The starting design is a 113-residue nanobody with no convincing modelled position on its target, a DUF306 domain-containing protein from Paracoccaceae. All structures and binding effects described here come from prediction, not measurement.

Target sequence: MRPVFYAGIALGLAGNAWADASRFDGTYRINPDHQGCIVGEGDVVGAAFRIADGQLTSIESTCTLANPTNIRDMDAMLFDLECSGEGMEWSDRVFMMKKDDGSLLQVVDGMDFTYPPCTE

Starting nanobody: QVQLQESGGGLVQAGGSLRLSCAASGNTPILFPMGWYRQAPGKEREFVAAIPLSKTTKYADSVKGRFTISRDNAKNTVYLQMNSLKPEDTAVYYCASLFLGYWGQGTQVTVSS

The two are predicted to dock like this:
Amino acid sequence: MRPVFYAGIALGLAGNAWADASRFDGTYRINPDHQGCIVGEGDVVGAAFRIADGQLTSIESTCTLANPTNIRDMDAMLFDLECSGEGMEWSDRVFMMKKDDGSLLQVVDGMDFTYPPCTE
Amino acid sequence: QVQLQESGGGLVQAGGSLRLSCAASGNTPILFPMGWYRQAPGKEREFVAAIPLSKTTKYADSVKGRFTISRDNAKNTVYLQMNSLKPEDTAVYYCASLFLGYWGQGTQVTVSS
Repeated sequence: MRPVFYAGIALGLAGNAWADASRFDGTYRINPDHQGCIVGEGDVVGAAFRIADGQLTSIESTCTLANPTNIRDMDAMLFDLECSGEGMEWSDRVFMMKKDDGSLLQVVDGMDFTYPPCTE
Repeated sequence: QVQLQESGGGLVQAGGSLRLSCAASGNTPILFPMGWYRQAPGKEREFVAAIPLSKTTKYADSVKGRFTISRDNAKNTVYLQMNSLKPEDTAVYYCASLFLGYWGQGTQVTVSS
């Protein structure tokens, strides 16, 4: 996925710390207090976001999970979320970790959020 | 239910100032960016200002130098300080969490000549 990584060209480069960002693939509830898993619609109870193919898709924005840093032994990575939506672009450095129950923990700028997985 | 509640709107004379607040209710994830949009009668909603978590603020050209967005994470609140108001700033102002798709109900700002 990254311009400088892997691609299976040099298997001897296993020392690259990037992990398969697909470990975070899934659909996650935005508000843990509300049931429902509706991706792509705003102003709804039960709204959700999806992570797939190196992209995080939310109701009003799409973000690329860029510049990954693996955090070994913690099922966690750091990313630049490079986002666009509604005519704006922005980026934030985020920590993401998959919890044992499948929830996604996100830490940004001293705050933490837990997003439960959508169970289908 | 997730709620963003705007306050601080009202009637003000041109050249005056108002400060808008956007408070998020209890269990609302406050992830970011947060922003302000406005909609004048008969017009489409337009961007005003945003504050991402990196705190590199962004403004529409029409309000740069006059409006300032800020946040207080301990109070779960985002502010819009509006100075040097003009009649063309008249609109309903909405607070939004764009990443999460939540919008407030809006607060009316009316700037008289």

Numbering runs sequentially along each chain, not by an antibody scheme. Residues belong to the binder unless assigned to the target, and CDR1, CDR2 and CDR3 are its binding loops. Each mutant is made from and compared with the incumbent, the best design so far.

## Mutant 1

If I introduce p.Leu31Met in CDR1 with p.Leu98Arg and p.Gly101Ser in CDR3, at positions without established contacts, does predicted binding go down? No, it holds steady. The mutant also lacks a reliable placement, and the start remains the incumbent.

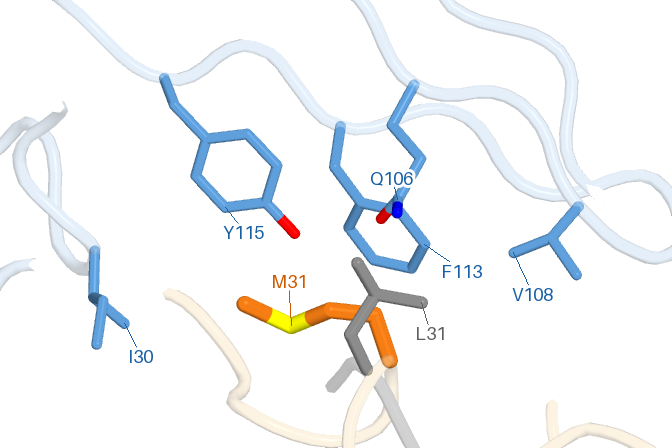
Replacement p.Leu31Met, with the old side chain gray, the new one orange and target residues, including Ile30, Phe113 and Tyr115, blue. The close-ups each come from a single predicted structure, whose polar contacts are dashed; a bond that most other predictions lack is treated as absent in the text.

## Mutant 2

Ser54 in CDR2 and Tyr102 in CDR3 have no known partners. Do p.Ser54Gly and p.Tyr102Gln render the binder less effective? No, it is predicted to be about equally effective. The Gly54 backbone hydrogen-bonds to target Asp92, while Gln102 makes no consistent contact. Neither is kept.

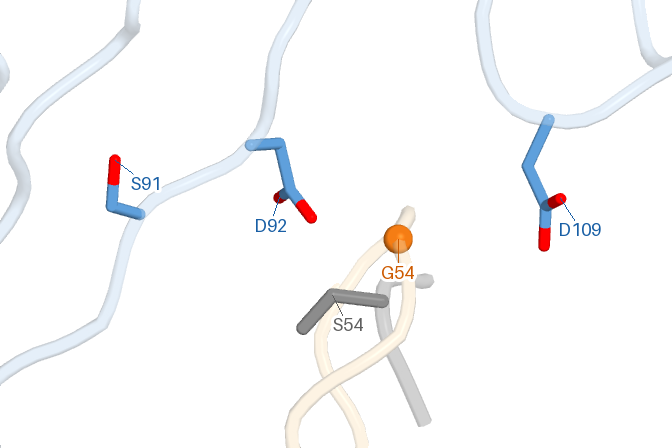
Replacement p.Ser54Gly near target Ser91, Asp92 and Asp109.

## Mutant 3

Do p.Pro29Val and p.Leu31Glu in CDR1, with p.Leu53Lys in CDR2, do anything to binding at all? Yes, they are predicted to weaken it. Neither design docks reliably, so contacts cannot explain the loss.

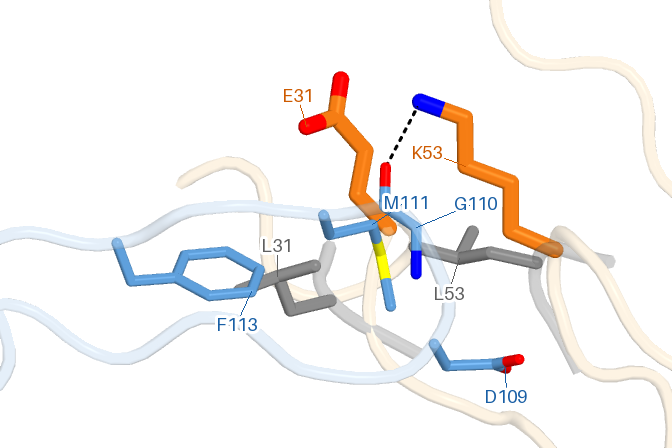
Replacements p.Leu53Lys and p.Leu31Glu near target Asp109, Met111 and Phe113, with the old binder laid onto the new pose.

## Mutant 4

Do p.Pro33Ser, p.Leu53Phe and p.Gly101Leu, one in each loop, disrupt association with the target? No, modelled association is essentially unaffected. The placement is uncertain before and after, and the incumbent stays.

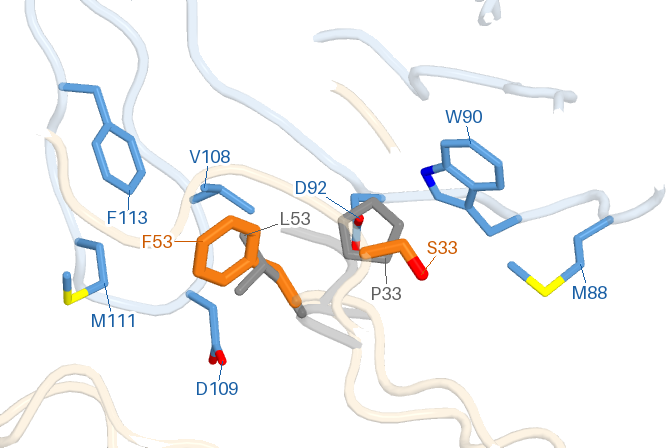
Replacements p.Leu53Phe and p.Pro33Ser near target Trp90, Val108 and Phe113.

## Mutant 5

Is it true, as my colleague thinks, that the CDR1 mutant p.Phe32Tyr binds more poorly than the incumbent? No, predicted binding is comparable. With or without the added hydroxyl, the ring has no dependable partner.

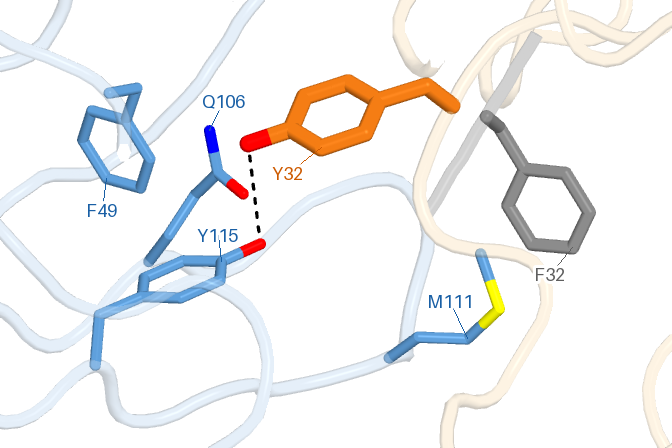
Replacement p.Phe32Tyr near target Phe49, Gln106 and Tyr115.

## Mutant 6

So if I introduce p.Tyr102Pro in CDR3, does binding go down? Yes, it is predicted to drop. Proline restricts the backbone and might distort the loop, but neither design offers trustworthy contacts to support that idea.

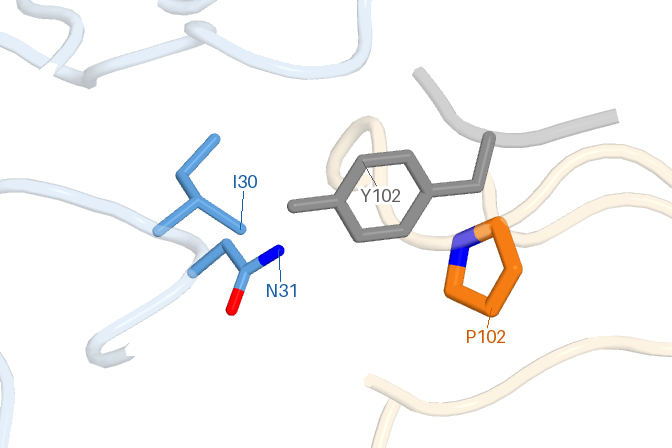
Replacement p.Tyr102Pro near target Ile30 and Asn31.

## Mutant 7

Does p.Pro29Leu, at a CDR1 position with no defined partner, make the binder less effective? No, it is expected to bind about as well. Removing this proline leaves the placement unresolved.

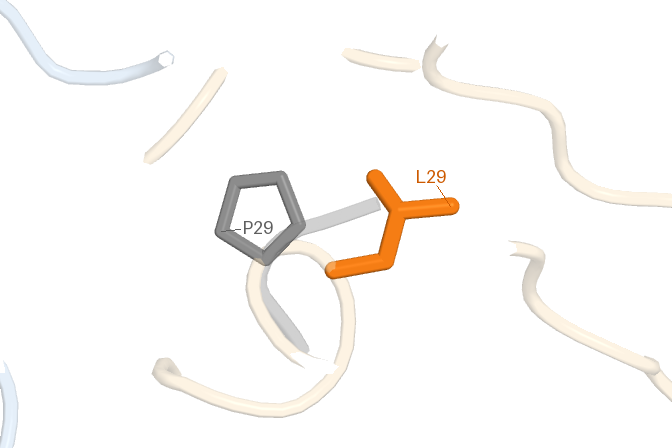
Replacement p.Pro29Leu, with the old binder laid onto the new pose and no target residue near enough to draw.

## Mutant 8

Does combining p.Pro29Val in CDR1 with p.Phe99Tyr and p.Tyr102Asp in CDR3 affect binding at all? Yes, it weakens computed binding. With no reliable interface before or after, the cause is unknown, and the start is still the incumbent.

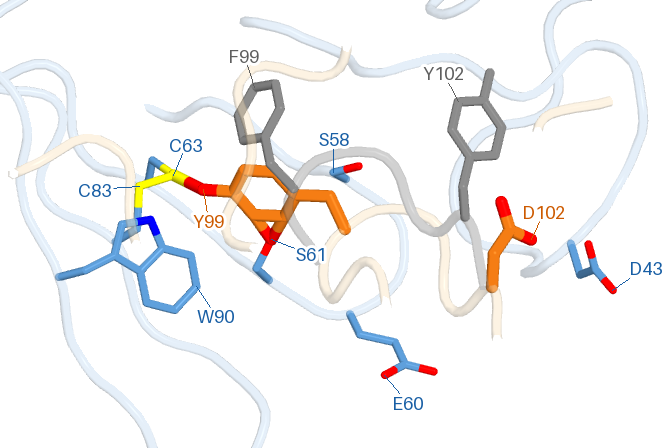
Replacements p.Phe99Tyr and p.Tyr102Asp near target Asp43, Ser58, Glu60 and Trp90.

## Mutant 9

Pro33, Leu53 and Leu98, one per loop, have no assignable contacts. Do p.Pro33Leu, p.Leu53Met and p.Leu98Ile disrupt association? No, predicted association is promoted, and all three enter the new incumbent.

The binder now has a defined seat. Leu33 rests against target Trp90. Met53 lies against target Asp92, Val108, Met111 and Phe113, and its backbone hydrogen-bonds to that aspartate. Ile98 only grazes target Glu60, Ser61 and Met88. Leucine suits a broad aromatic ring, and flexible methionine can adapt to an uneven hydrophobic patch. Burying these surfaces probably helps, though no single replacement can take the credit.

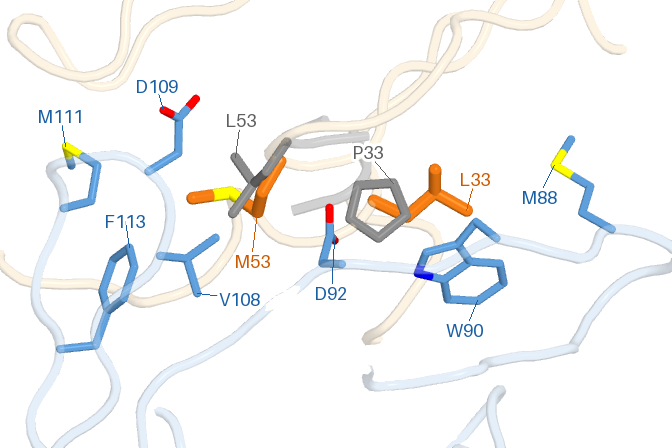
Replacements p.Leu53Met and p.Pro33Leu near target Trp90, Asp92, Val108, Met111 and Phe113.

## Mutant 10

Phe99 in CDR3 touches target Leu56, Ser58 and Ser61, with a backbone hydrogen bond to that Ser58. Is my colleague right that the p.Phe99Val mutant binds more poorly? No, modelled binding is comparable. Val99 meets target Ser61 and Trp90, while Phe32 loses contact with target Gln106. The new packing may offset the losses, suggesting that a ring is dispensable here. Valine is not adopted.

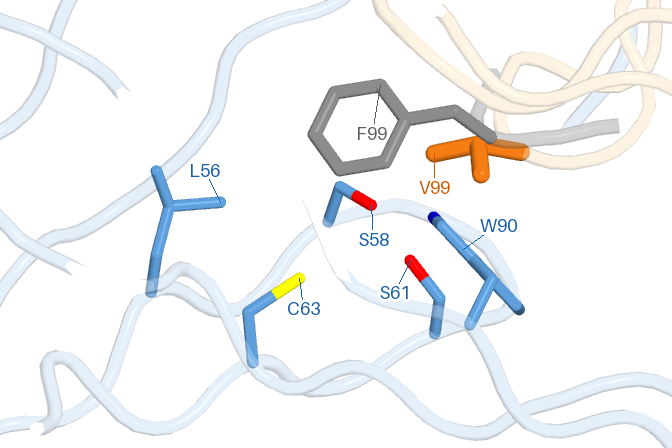
Replacement p.Phe99Val near target Leu56, Ser58, Ser61 and Trp90.

## Mutant 11

Tyr102 in CDR3 leans on target Val44. If I introduce p.Tyr102Val, does binding go down? No, it holds steady in the prediction. Val102 finds no lasting partner, so the tyrosine's contact probably contributes little in this design. The incumbent is unchanged.

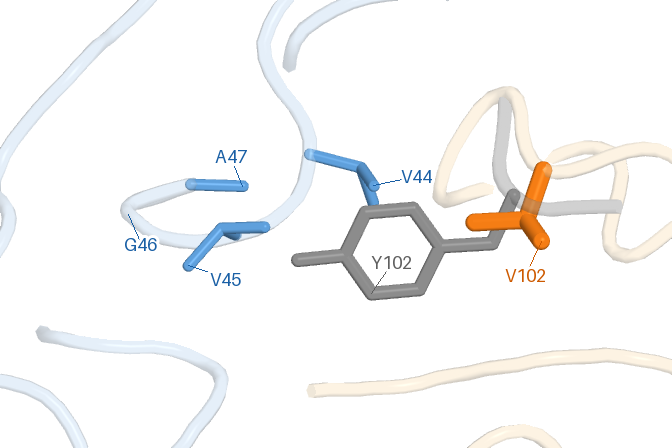
Replacement p.Tyr102Val near target Val44, Val45 and Gly46.

## Mutant 12

In CDR3, Phe99 sits against target Leu56, Ser58 and Ser61, and Leu100 against target Ile30. Do p.Phe99Met and p.Leu100Phe render the binder less effective? No, it is predicted to be more effective, and both are carried forward.

Met99 keeps the backbone hydrogen bond to target Ser58, adds one to the backbone of target Glu60 and reaches target Trp90. Phe100 spans target Ile30, Phe49 and Ser58. The larger ring plausibly covers more hydrophobic surface, while the supple methionine may let the backbones pair. Their separate contributions are untested.

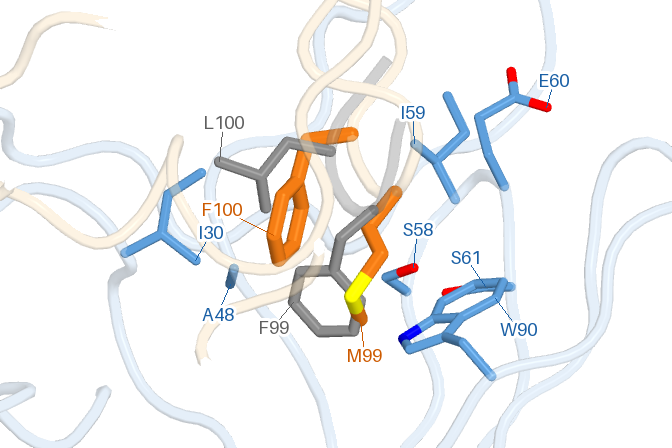
Replacements p.Phe99Met and p.Leu100Phe near target Ile30, Ser58, Glu60 and Trp90.

## Mutant 13

Pro29 touches target Tyr115, Met53 engages target Asp92, Val108 and Phe113, and Phe100 covers target Ile30, Phe49 and Ser58. Do p.Pro29Ser, p.Met53Leu and p.Phe100Ala do anything to binding? Yes, they greatly weaken predicted binding, and the binder loses its defined seat. Removing the ring at 100 is a plausible cause, but all three loops change together.

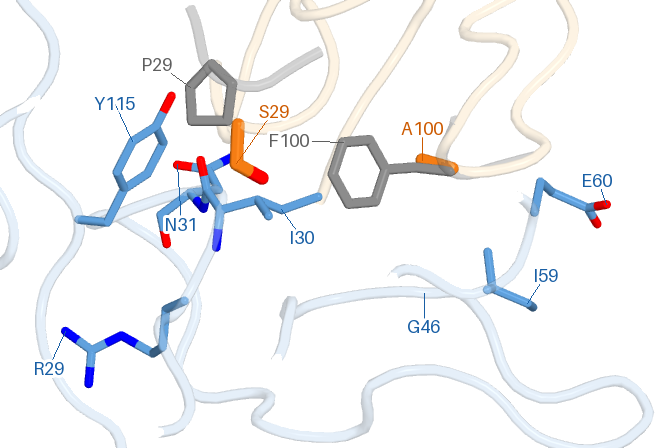
Replacements p.Phe100Ala and p.Pro29Ser near target Ile30, Gly46 and Tyr115, with the mutant laid onto the earlier pose.

## Mutant 14

Ser54 in CDR2 hydrogen-bonds to target Asp92 through both backbone and side chain. Does p.Ser54Asp disrupt association? Yes, modelled association is severely disrupted.

The backbone bond survives, but the hydroxyl gives way to a negative charge beside the target's own. Repulsion and the lost side-chain bond are the likely reasons. Elsewhere, Phe32 gains contact with target Leu81, and Lys58 parts from target Trp90.

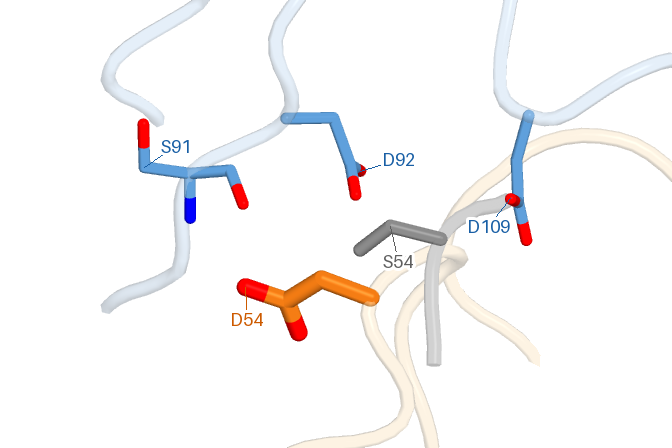
Replacement p.Ser54Asp near target Ser91, Asp92 and Asp109.

## Mutant 15

Pro52 in CDR2 rests on target Trp90. Is it true, as my colleague thinks, that the p.Pro52Thr mutant binds more poorly? No, it is predicted to bind more strongly, and it becomes the incumbent.

Thr52 retains the tryptophan contact and adds a hydrogen bond to target Asp92. Threonine seems suited to both neighbours, offering a methyl group for the ring and a hydroxyl for the carboxylate. CDR3 also gains contacts with target Gly46: Phe100 bonds to it backbone to backbone, and Tyr102 settles against it.

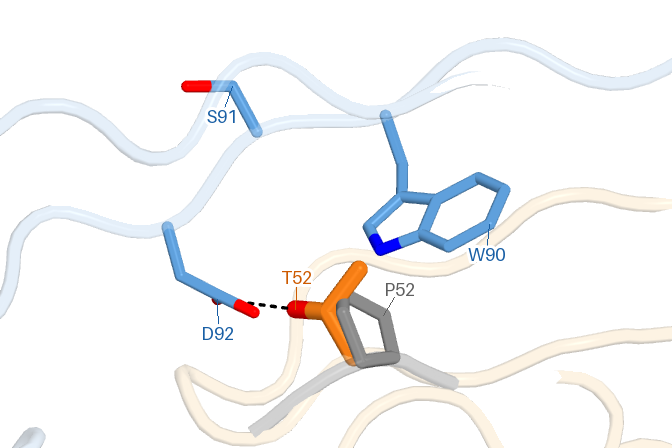
Replacement p.Pro52Thr near target Trp90, Ser91 and Asp92.

## Mutant 16

Leu31 in CDR1 nestles among target Ile30, Phe113 and Tyr115, while Ser54 bonds to target Asp92. If I introduce p.Leu31Asp and p.Ser54Leu, does binding go down? Yes, predicted binding drops steeply, and no credible placement remains. One replacement brings charge to a hydrophobic patch and the other takes a hydrogen-bond donor from a carboxylate. Either or both could be responsible.

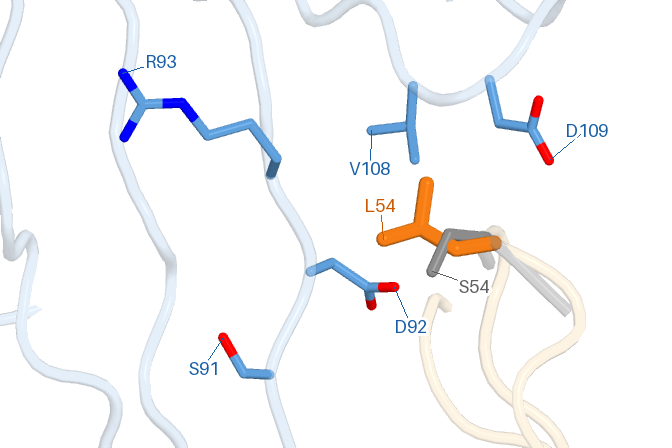
Replacement p.Ser54Leu near target Asp92, Arg93 and Asp109, with the mutant laid onto the earlier pose.

## Mutant 17

In CDR1, the binder's Ile30 just brushes target Phe113, and Phe32 contacts target Phe49, Gln106 and Tyr115. Ser54 holds target Asp92. Do p.Ile30Pro, p.Phe32Tyr and p.Ser54Asn render the binder less effective? Yes, it is predicted to be far less effective.

Pro30 meets target Phe113 and Tyr115. Tyr32 shifts to target Leu81, Asp92, Val94 and Val108 and hydrogen-bonds to target Gln106. New hydrogen bonds also join the Met53 backbone to target Asp92 and Asn73 to target Asp109. However, Asn54 keeps only the backbone bond, Thr28 loses target Asn31, and Leu31 leaves target Ile30. These losses may outweigh the gains, though no replacement is isolated as the cause.

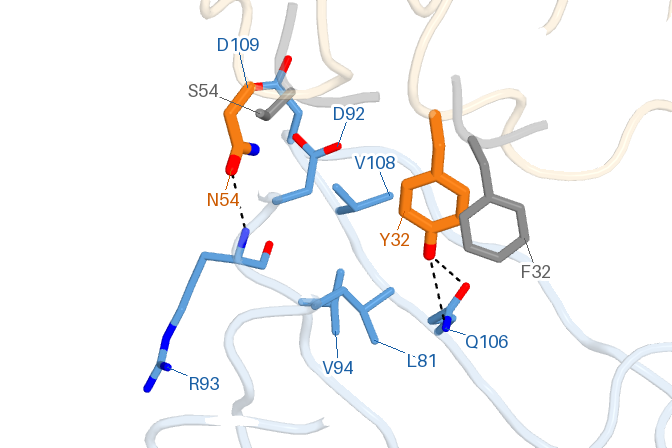
Replacements p.Phe32Tyr and p.Ser54Asn near target Leu81, Asp92, Gln106 and Val108.

## Mutant 18

Phe32 lies against target Phe49, Gln106 and Tyr115, and Thr52 bridges target Trp90 and Asp92. Do p.Phe32Tyr and p.Thr52Pro do anything to binding? Yes, they are predicted to weaken it.

Pro52 keeps the tryptophan contact but cannot donate threonine's hydrogen bond. Tyr32 touches target Leu81, Gln106 and Val108 and hydrogen-bonds to target Gln106 and Tyr115. Pro29 gains target Ile30 as Leu31 loses it, and the Met53 backbone bonds to target Asp92. Thr28 loses its bond to target Asn31, and Met99 leaves target Ser61. Undoing the favorable threonine could account for the decline, so tyrosine's share is uncertain.

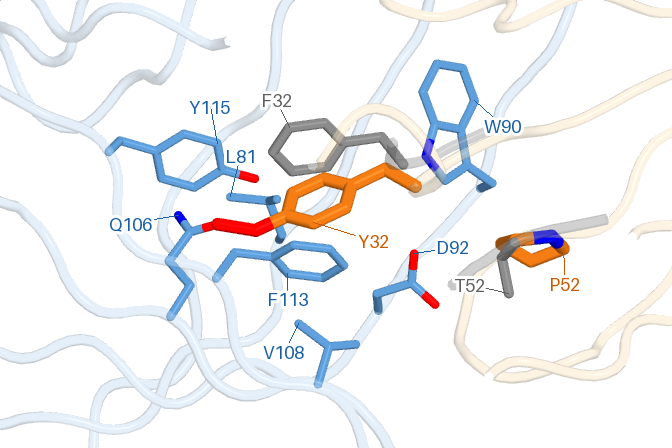
Replacements p.Phe32Tyr and p.Thr52Pro near target Trp90, Asp92, Gln106 and Tyr115.

## What does this target want from a binder?

The best design is mutant 15, which carries p.Pro33Leu, p.Pro52Thr, p.Leu53Met, p.Leu98Ile, p.Phe99Met and p.Leu100Phe. It is predicted to bind far better than the start, with moderate confidence in the modelled interface.

Final nanobody: QVQLQESGGGLVQAGGSLRLSCAASGNTPILFLMGWYRQAPGKEREFVAAITMSKTTKYADSVKGRFTISRDNAKNTVYLQMNSLKPEDTAVYYCASIMFGYWGQGTQVTVSS

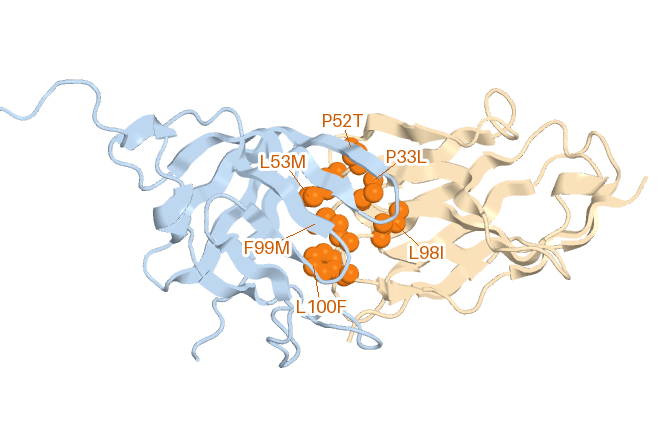
The whole final complex, with the target pale blue, the binder pale orange and side chains that differ from the start as orange spheres.

The predictions favor hydrophobic side chains from all three loops, spread over the target's strands and adjoining loops. Leu31 and Phe32 cover the patch around target Ile30, Phe49, Phe113 and Tyr115, and Met53 covers target Val108, Met111 and Phe113. Leu33, Thr52 and Met99 gather around target Trp90. In CDR3, the favored pairing is a flexible nonpolar residue at 99 with an aromatic one at 100, backed by main-chain hydrogen bonds to target Gly46, Ser58 and Glu60.

They also favor small hydroxyl side chains at 52 and 54, both bonding to target Asp92. This preference has the clearest support from single replacements. They argue against a negative charge at 54 and, less certainly because the replacements come in combinations, against larger residues there, charge at 31 or a very small residue at 100. Tyrosine at 32 shows no predicted benefit in any mutant tried, even where it adds hydrogen bonds.